# Reshaping an antibody against the RelE toxin

The target is RelE, an addiction module toxin from unclassified Xanthomonadales. The site spans its N-terminal strand and the helices that follow, and the binder is an antibody Fv.

Target sequence: MRRLNLSRSAEKSLRRVPQKPQKQLAEKLLQLSIDPRPADSIKLADSDYFRVRVADYRIVYAFSTTTVEVLLVDHRDQVYRRLPR

Starting Fv: VH: EVQLQESGPSLVKPSQTLSLTCSVTGDSISREFWSWIRKFPGNKLEYMGYIFYGDITGYHPSLKSRISITRDTSKNQYYLQLNSVTTEDTATYYCARLPLEYWGQGTSVTVSS VL: DIVLTQSPATLSVTPGDSVSLSCRASQSISTYLHWYQQKSHESPRLLIKYASTRESGIPSRFSGSGSGTDFTLSINSVETEDFGMYFCQQLKSSLFTFGGGTKLEIK

Modelled complex:
């Protein structure tokens, strides 16, 4: 099982999400700590980052054998502006 | 090593609120998912819910109207409140870190007049 | 809800016997299944994670197999300390559910 680490940006964004999608995001984060490569995950081009979808939100993350590092949690309209590279 | 310890009353009257404390050592409760599970007479286990970063909670649908999980990160403790209890809430209550590799020893709670 | 059905409900054996405990899921859960042992007055102890991976410190006489809907916990040559309850738990859904348990008791 992997430890889950949220970036400060991801933490801040998650706190601002309305209650229903916020719970869906938390549930997805739990699933990523169990399996960091679910069927709906997409590897982002030219990076070590992956993306999953939760309603109108996206989670951008990386993982190792011991951790899941959550870079961003954001609305689909905003997430591409904040991706590294 | 991660250790969890439940505490609270062993007897609660019907219609009252059951309140339990989980004290954690060896890990910070400010991270990860921290949960409550109960075991009924007859050995049925029920996952009740969790608390996560930012005080985000998720509850079993059957308990959603009666359950509250909260935390105090400065004490490294998290709490269960279960409102309006009945005799059907008689169980051994466990705290555990998800995905359930670390459990407390459990505390027996009887709901009776 | 994902329902887990364990069988048999009770299994009576003599120390030294080898046994198999069944857990069946109501829908495919891939390999997202854990096995626990719980002795009287103790908390559940994780034995097998992800259907087949033995937890650190668990004796090699315990093994797990299966995927999808049918899972088995095997105990090769039961020892006296192995008597107690055995539960399966699914982790496919974040609404975790448990099987009803198998009681392993001395014959």
């Amino acid at each position: 099982m992997r430890r889950l680490n949220l970036s400060r940006s991801a933490e801040k964004s998650l706190r601002r999400v309305p209650q229903k999608p916020q719970k869906q995001l938390a549930e997805k984060l739990l699933q990523l700590s169990i399996d960091p490569r679910p069927a709906d995950s997409i590897k982002l081009a030219d990076s070590d980052y992956f993306r999953v979808r939760v309603a109108d939100y996206r989670i951008v993350y990386a993982f190792s054998t011991t951790t899941v590092e959550v870079l961003l949690v954001d609305h689909r309209d905003q997430v591409y502006r904040r991706l590294p590279r | 090593e991660v250790q969890l310890q439940e505490s609270g009353p062993s007897l609660v009257k019907p219609s009252q609120t059951l309140s339990l404390t989980c004290s954690v050592t060896g890990d910070s409760i400010s991270r990860e998912f921290w949960s409550w599970i109960r075991k009924f007479p007859g050995n049925k286990l029920e996952y009740m819910g969790y608390i996560f970063y930012g005080d985000i909670t998720g509850y079993h649908p059957s308990l959603k109207s009666r359950i509250s999980i909260t935390r105090d990160t400065s004490k490294n403790q998290y709490y269960l409140q279960l409102n309006s209890v009945t005799t059907e809430d008689t169980a051994t209550y466990y705290c555990a870190r998800l995905p359930l590799e670390y459990w407390g020893q459990g505390t027996s709670v009887t709901v009776s007049s | 809800d994902i329902v887990l059905t364990q069988s048999p409900a009770t299994l009576s054996v003599t120390p030294g016997d080898s046994v198999s405990l069944s857990c069946r899921a109501s829908q495919s859960i891939s390999t997202y299944l854990h096995w626990y042992q719980q002795k009287s007055h103790e908390s559940p102890r994780l034995l097998i994670k992800y259907a087949s991976t033995r937890e650190s410190g668990i004796p090699s006489r315990f093994s797990g197999s299966g995927s999808g809907t049918d899972f088995t916990l095997s105990i090769n040559s039961v020892e006296t300390e192995d008597f107690g309850m055995y539960f399966c738990q699914q982790l496919k859904s974040s609404l975790f559910t448990f099987g009803g348990g198998t009681k392993l008791e001395i014959k």

On the target, Leu4, Ala26, Leu29, Leu30 and Ile34 form a greasy surface bordered by Arg3, Glu11, Arg15, Glu27 and Asp35. Numbering runs sequentially along each chain, and antibody residues are labelled heavy-chain or light-chain. All structures and outcomes here are computed, and none has been measured experimentally.

## 1. Heavy-chain Y50N with light-chain K92Q

Heavy-chain Tyr50 hydrogen-bonds to target Glu27, while light-chain Lys92 makes no lasting contact. When these replacements enter the starting design, predicted binding is essentially unchanged. Neither new residue engages the target, but heavy-chain Thr57 gains a hydrogen bond to target Lys23, perhaps compensating. The starting design remains the current lead.

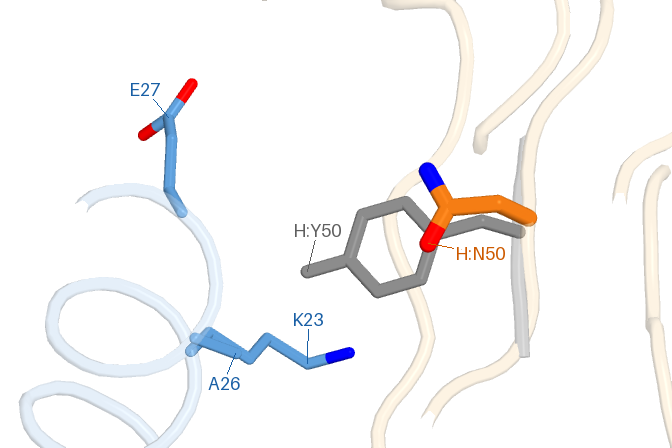
Heavy-chain Y50N near target Lys23, Ala26 and Glu27, with the old side chain gray, the new one orange and target residues blue. In every panel, a dashed line is a polar contact in that particular model; the discussion ignores those that don't recur across predictions.

## 2. Heavy-chain G54N

Gly54, in CDR-H2, has no persistent hold on the target. The prediction here is that binding goes up. Asn54 hydrogen-bonds to target Arg15 and the Glu11 backbone, and heavy-chain Tyr53 now bonds to the target's Leu6 backbone. An amide can both donate and accept hydrogen bonds, which probably suits this polar rim. This becomes the current lead.

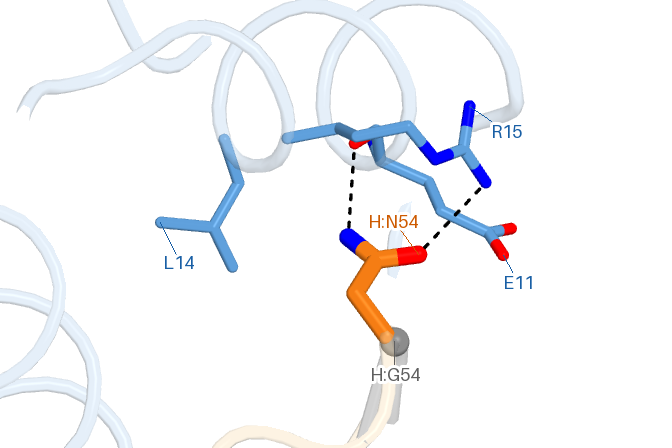
Heavy-chain G54N beside target Glu11, Leu14 and Arg15.

## 3. Heavy-chain Y50Q with light-chain Y50L

Heavy-chain Tyr50 now only grazes the target, whereas light-chain Tyr50 lies against target Ile34 and hydrogen-bonds to its backbone. Grafting in this pair loosens the modelled grip. Heavy-chain Gln50 finds no partner, light-chain Leu50 touches target Met1 instead, and heavy-chain Asn54 loses its hydrogen bonds. Uncovering Ile34 is a plausible cost, though either replacement could contribute. The pair is dropped.

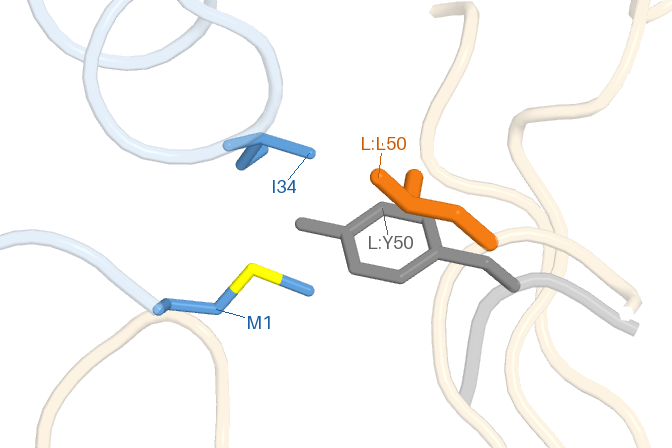
Light-chain Y50L near target Met1 and Ile34.

## 4. Heavy-chain E101I

Glu101, in CDR-H3, rests against target Met1. For this binder, the replacement is predicted to be neutral. Ile101 stays clear of the target, suggesting that the old contact contributes little. The current lead stands.

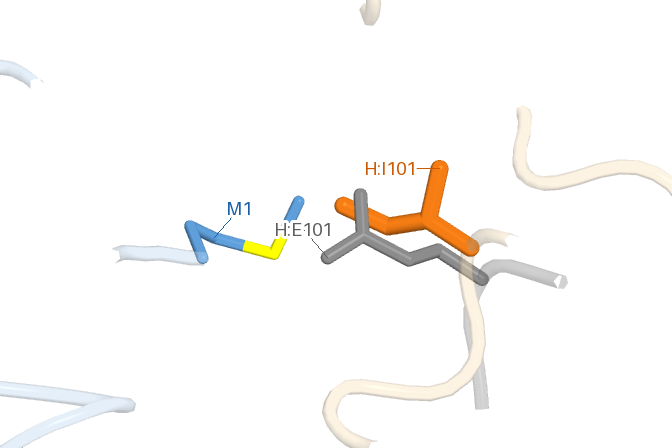
Heavy-chain E101I near target Met1.

## 5. Heavy-chain E32W/F52L

Glu32 forms a salt bridge with target Arg3 and hydrogen-bonds to the Leu4 backbone. Phe52 covers target Leu4, Ala26 and Leu29. Once these replacements are made, the computed interaction is severely undermined. Trp32 leans on target Arg2 and Arg3 without the polar bonds, and Leu52 reaches only Ala26. Lost charge pairing and thinner hydrophobic cover could both matter, and neither replacement is kept.

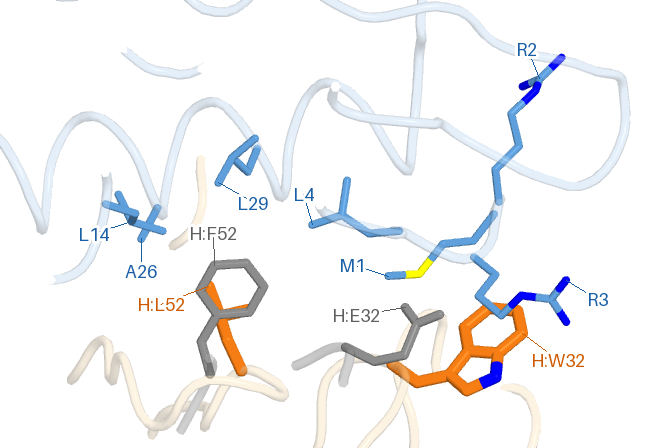
Heavy-chain E32W/F52L with target Arg3, Leu4, Ala26, Leu29 and their neighbours.

## 6. Heavy-chain L98I with light-chain Y50F

Heavy-chain Leu98 touches target Leu30, and light-chain Tyr50 holds target Ile34 through packing and a backbone hydrogen bond. This variant shows unchanged predicted binding. Ile98 and Phe50 preserve those nonpolar contacts, so the tyrosine hydroxyl looks dispensable. The current lead stays.

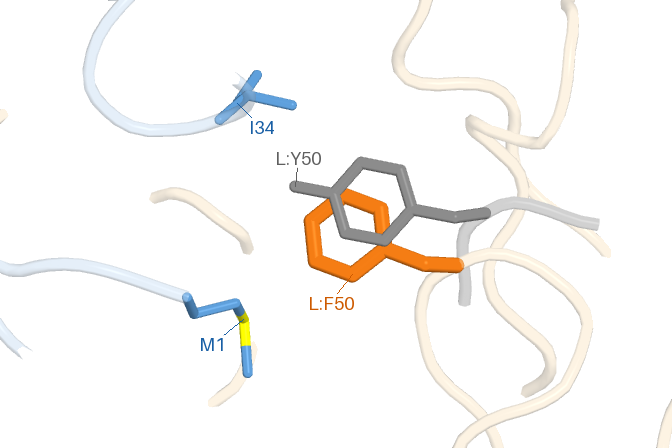
Light-chain Y50F beside target Met1 and Ile34.

## 7. Heavy-chain R31A with light-chain S94P

Heavy-chain Arg31 hydrogen-bonds to target Asn5 but sits near the like-charged Arg3. Light-chain Ser94 touches target Glu27. With these replacements in the current lead, predicted binding weakens. Ala31 loses contact, while Pro94 still meets Glu27. Proline cannot donate a hydrogen bond to that carboxylate and may strain CDR-L3, but its effect is not separable from the alanine's. Both are discarded.

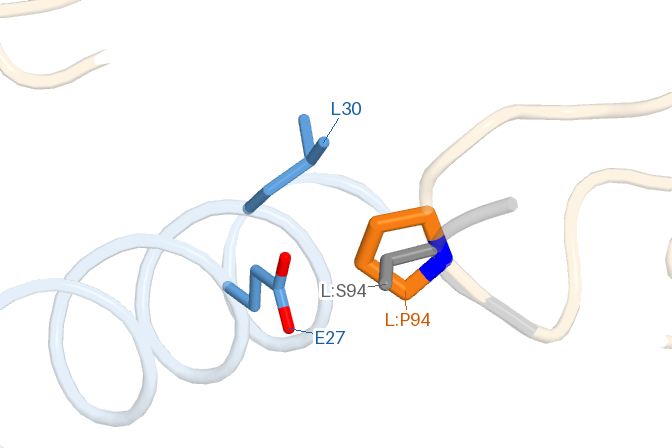
Light-chain S94P near target Glu27 and Leu30.

## 8. Heavy-chain I56Y/G58D

Ile56 nestles against target Leu14 and Gln22, while Gly58 has no regular partner. The computed verdict is that binding goes down. Tyr56 retains only Gln22, Asp58 merely brushes target Lys23, and heavy-chain Tyr53 and Asn54 lose their bonds to the target backbone. The added bulk may displace CDR-H2, so the current lead is retained.

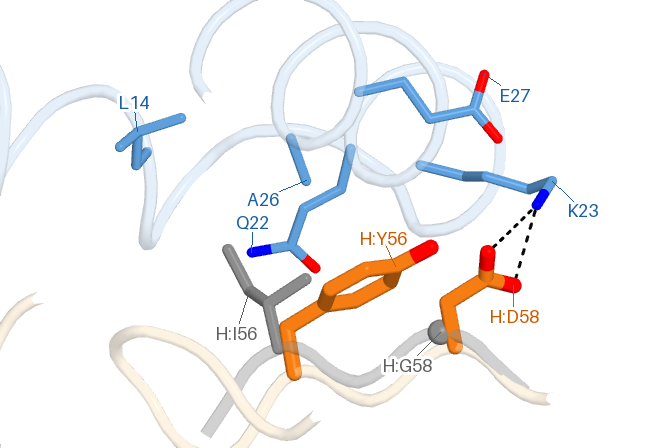
Heavy-chain I56Y/G58D with target Leu14, Gln22, Lys23, Ala26 and Glu27.

## 9. Heavy-chain L100F with light-chain S94T

Heavy-chain Leu100 has no stable target contact, and light-chain Ser94 rests against target Glu27. Adding this pair improves the predicted grip. Thr94 hydrogen-bonds to Glu27 and touches target Leu30 and Gln31, while heavy-chain Tyr50 also reaches Leu30. Threonine's hydroxyl and methyl seem suited to this polar and greasy boundary. Phe100 remains off the target, though it could help indirectly. Both enter the current lead.

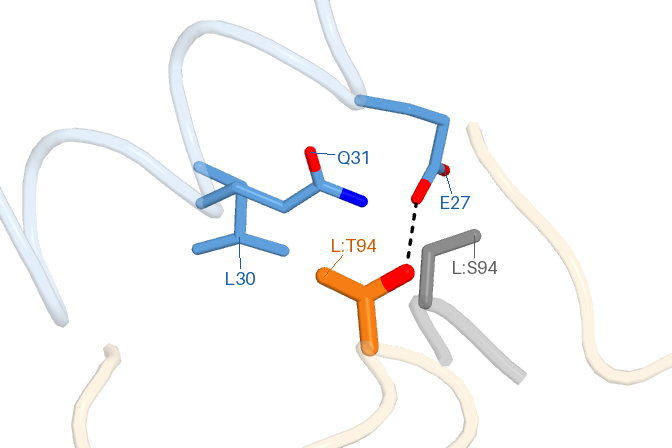
Light-chain S94T beside target Glu27, Leu30 and Gln31.

## 10. Heavy-chain Y53R with light-chain Y50F

Heavy-chain Tyr53 contacts target Leu6 and Glu11 and bonds to the Leu6 backbone. Light-chain Tyr50 covers target Met1 and Ile34, bonding to the latter's backbone. The combination is modelled as binding-neutral. Arg53 gains a salt bridge with Glu11 and bonds to the target's Leu4 backbone, while Phe50 keeps the packing. Heavy-chain Asn54 loses its Glu11 bond, so gains and losses may cancel. Neither is adopted.

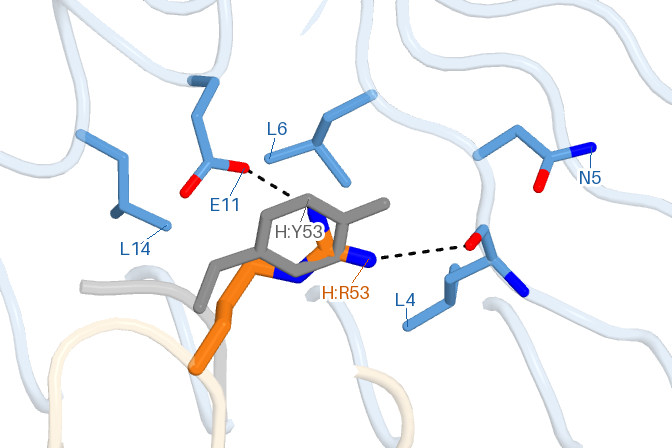
Heavy-chain Y53R among target Leu4, Asn5, Leu6, Glu11 and Leu14.

## 11. Heavy-chain E32D/L98H

Glu32 engages target Arg3 and the Leu4 backbone, and Leu98 touches target Leu30. After these replacements, the predicted interaction is preserved. Asp32 keeps the salt bridge without the backbone bond, and His98 touches Leu30 and target Met1. A shorter acid apparently suffices opposite Arg3. The current lead is unchanged.

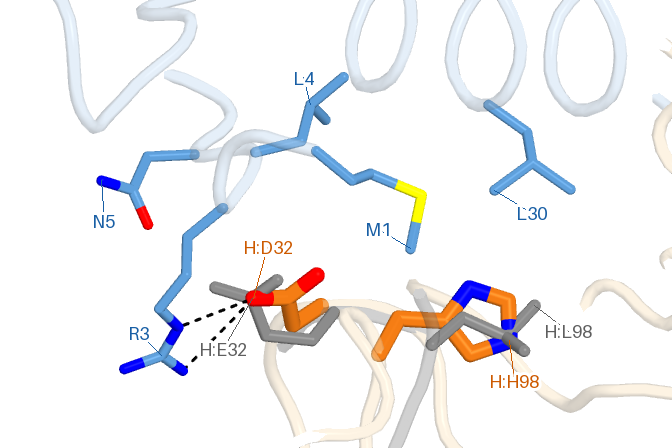
Heavy-chain E32D/L98H with target Met1, Arg3, Leu4, Asn5 and Leu30.

## 12. Heavy-chain Y50P

Tyr50 hydrogen-bonds to target Glu27 and lies against Leu30. This variant shows poorer predicted binding. Pro50 reaches neither, and heavy-chain Tyr53 and Asn54 lose their bonds to the target backbone. Since asparagine was tolerated here in an earlier background, proline may be distorting the strand entering CDR-H2, beyond simply removing contacts. It is not kept.

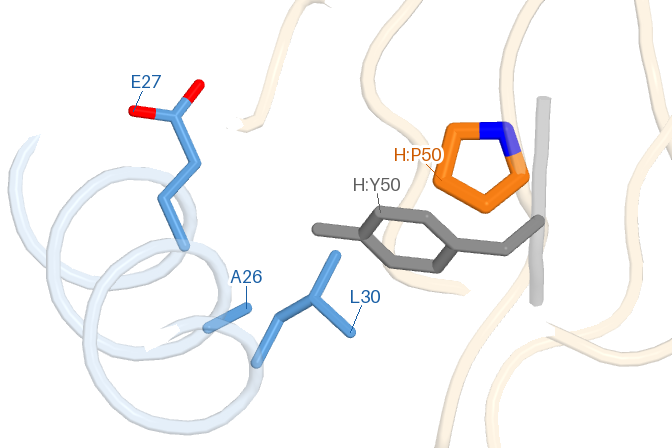
Heavy-chain Y50P near target Ala26, Glu27 and Leu30.

## 13. Heavy-chain R31Y

Arg31 now merely sits near the positive charge of target Arg3. When tyrosine takes its place, modelled binding is about the same. Tyr31 hydrogen-bonds to target Glu11, but heavy-chain Tyr53 and Asn54 give up their bonds to the target backbone. This looks like an even exchange, and the current lead stands.

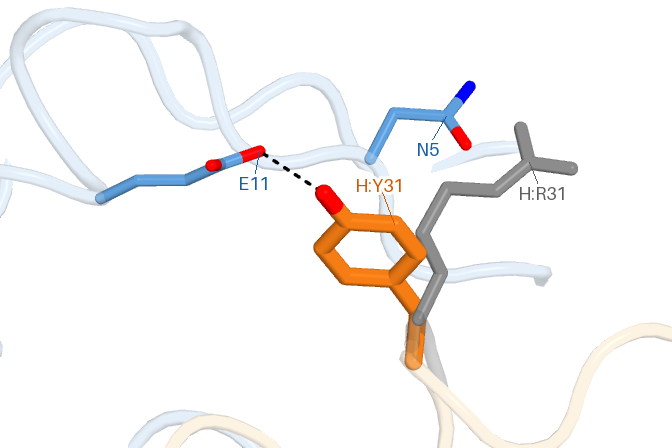
Heavy-chain R31Y near target Asn5 and Glu11.

## 14. Light-chain Y32L/L91F

Tyr32 lies across target Ile34 and Asp35, hydrogen-bonding to the aspartate, and Leu91 also meets Ile34. The prediction is that binding falls sharply. Leu32 only skims Ile34 and loses Asp35, while Phe91 maintains contact. Losing the tyrosine's ring and hydroxyl is a likely cause, although crowding by Phe91 cannot be excluded. The pair is set aside.

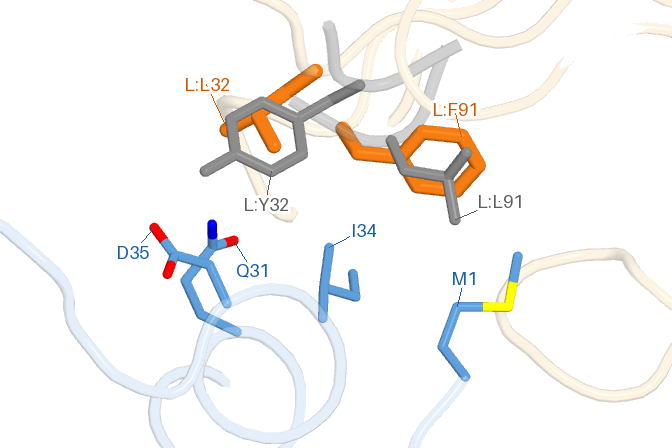
Light-chain Y32L/L91F with target Met1, Gln31, Ile34 and Asp35.

## 15. Light-chain Y50W/L91M

Tyr50 covers target Met1 and Ile34 and bonds to the Ile34 backbone, while Leu91 adjoins Ile34. These replacements loosen the computed grip. Trp50 and Met91 retain the nonpolar contacts. The backbone bond disappears, but phenylalanine lost it without apparent penalty, so the local contacts do not explain this result. Neither is carried forward.

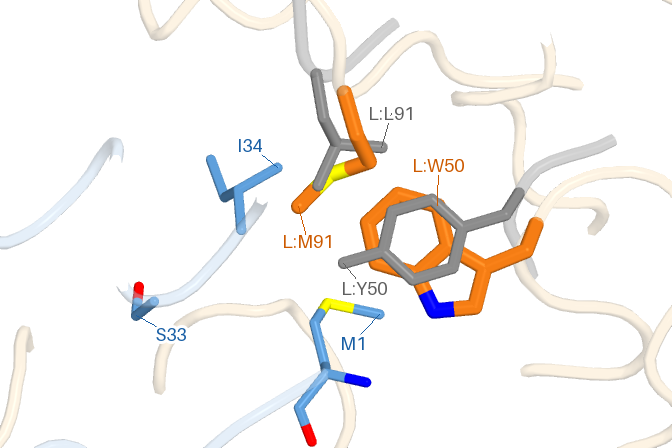
Light-chain Y50W/L91M around target Met1, Ser33 and Ile34.

## 16. Light-chain Y32W/Y50N

Both tyrosines flank target Ile34, with Tyr32 bonding to Asp35 and Tyr50 to the Ile34 backbone. This pair is predicted to hinder binding greatly. Trp32 keeps the packing but loses the Asp35 bond, and Asn50 leaves Ile34, scarcely reaching target Met1. Weakening both flanks probably frees this end of the interface. The current lead remains.

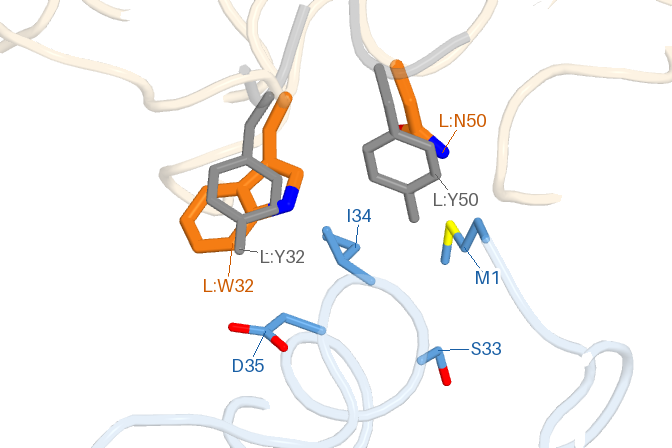
Light-chain Y32W/Y50N with target Met1, Ser33, Ile34 and Asp35.

## 17. Heavy-chain E32D/P99G

Glu32 holds target Arg3 and the Leu4 backbone, and Pro99 touches target Met1. Once these replacements are made, the predicted interaction strengthens. Asp32 keeps the glutamate's interactions, while Gly99 hardly meets Met1. Light-chain Leu91 now contacts Met1, and heavy-chain Arg97 lies against Arg3. Glycine may let CDR-H3 settle differently, but neither replacement was tried alone. Both are kept.

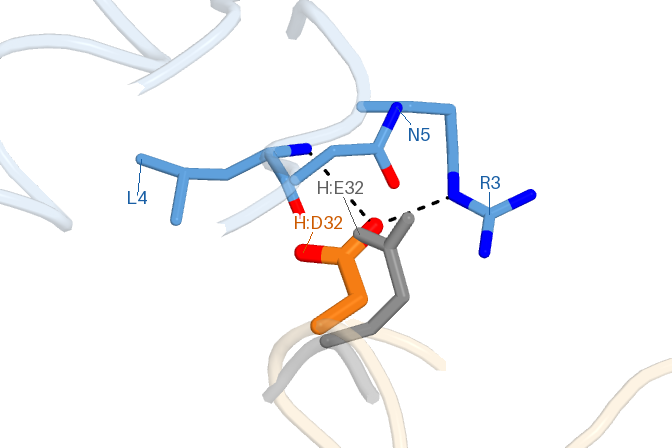
Heavy-chain E32D beside target Arg3, Leu4 and Asn5.

## What this target wants from a binder

The best design carries heavy-chain E32D/G54N/P99G/L100F and light-chain S94T. It is predicted to bind far better than the start, with a confidently modelled interface.

Final Fv: VH: EVQLQESGPSLVKPSQTLSLTCSVTGDSISRDFWSWIRKFPGNKLEYMGYIFYNDITGYHPSLKSRISITRDTSKNQYYLQLNSVTTEDTATYYCARLGFEYWGQGTSVTVSS VL: DIVLTQSPATLSVTPGDSVSLSCRASQSISTYLHWYQQKSHESPRLLIKYASTRESGIPSRFSGSGSGTDFTLSINSVETEDFGMYFCQQLKSTLFTFGGGTKLEIK

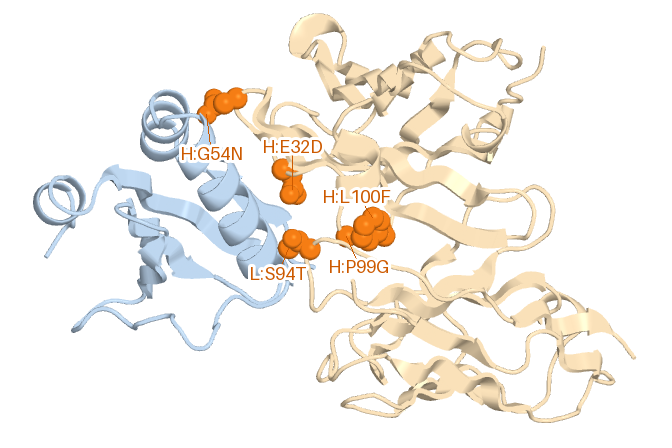
The final complex, with the target pale blue, the binder pale orange and side chains that differ from the start as orange spheres.

The predictions favor hydrophobic cover ringed by matched polar groups. Heavy-chain Phe33 and Phe52 cover the target's Leu4 and Leu29 patch, while heavy-chain Leu98 and light-chain Phe96 meet Leu30. Around them, the models prefer an acid at heavy-chain 32 facing Arg3, asparagine at heavy-chain 54 facing Arg15 and the Glu11 backbone, and threonine at light-chain 94 between Glu27 and Leu30. Near target Ile34 and Asp35, they favor tyrosine at light-chain 32 and tyrosine or phenylalanine at light-chain 50. Heavy-chain Gly99 and Phe100 accompany predicted gains, though their own contributions are unresolved.

The predictions argue against proline at heavy-chain 50. Less certainly, because these changes came in pairs, they discourage removing the acid at heavy-chain 32, shrinking heavy-chain Phe52, enlarging heavy-chain 56 and 58, placing proline at light-chain 94, or exchanging light-chain Tyr32 or Tyr50 for tryptophan or a nonaromatic residue.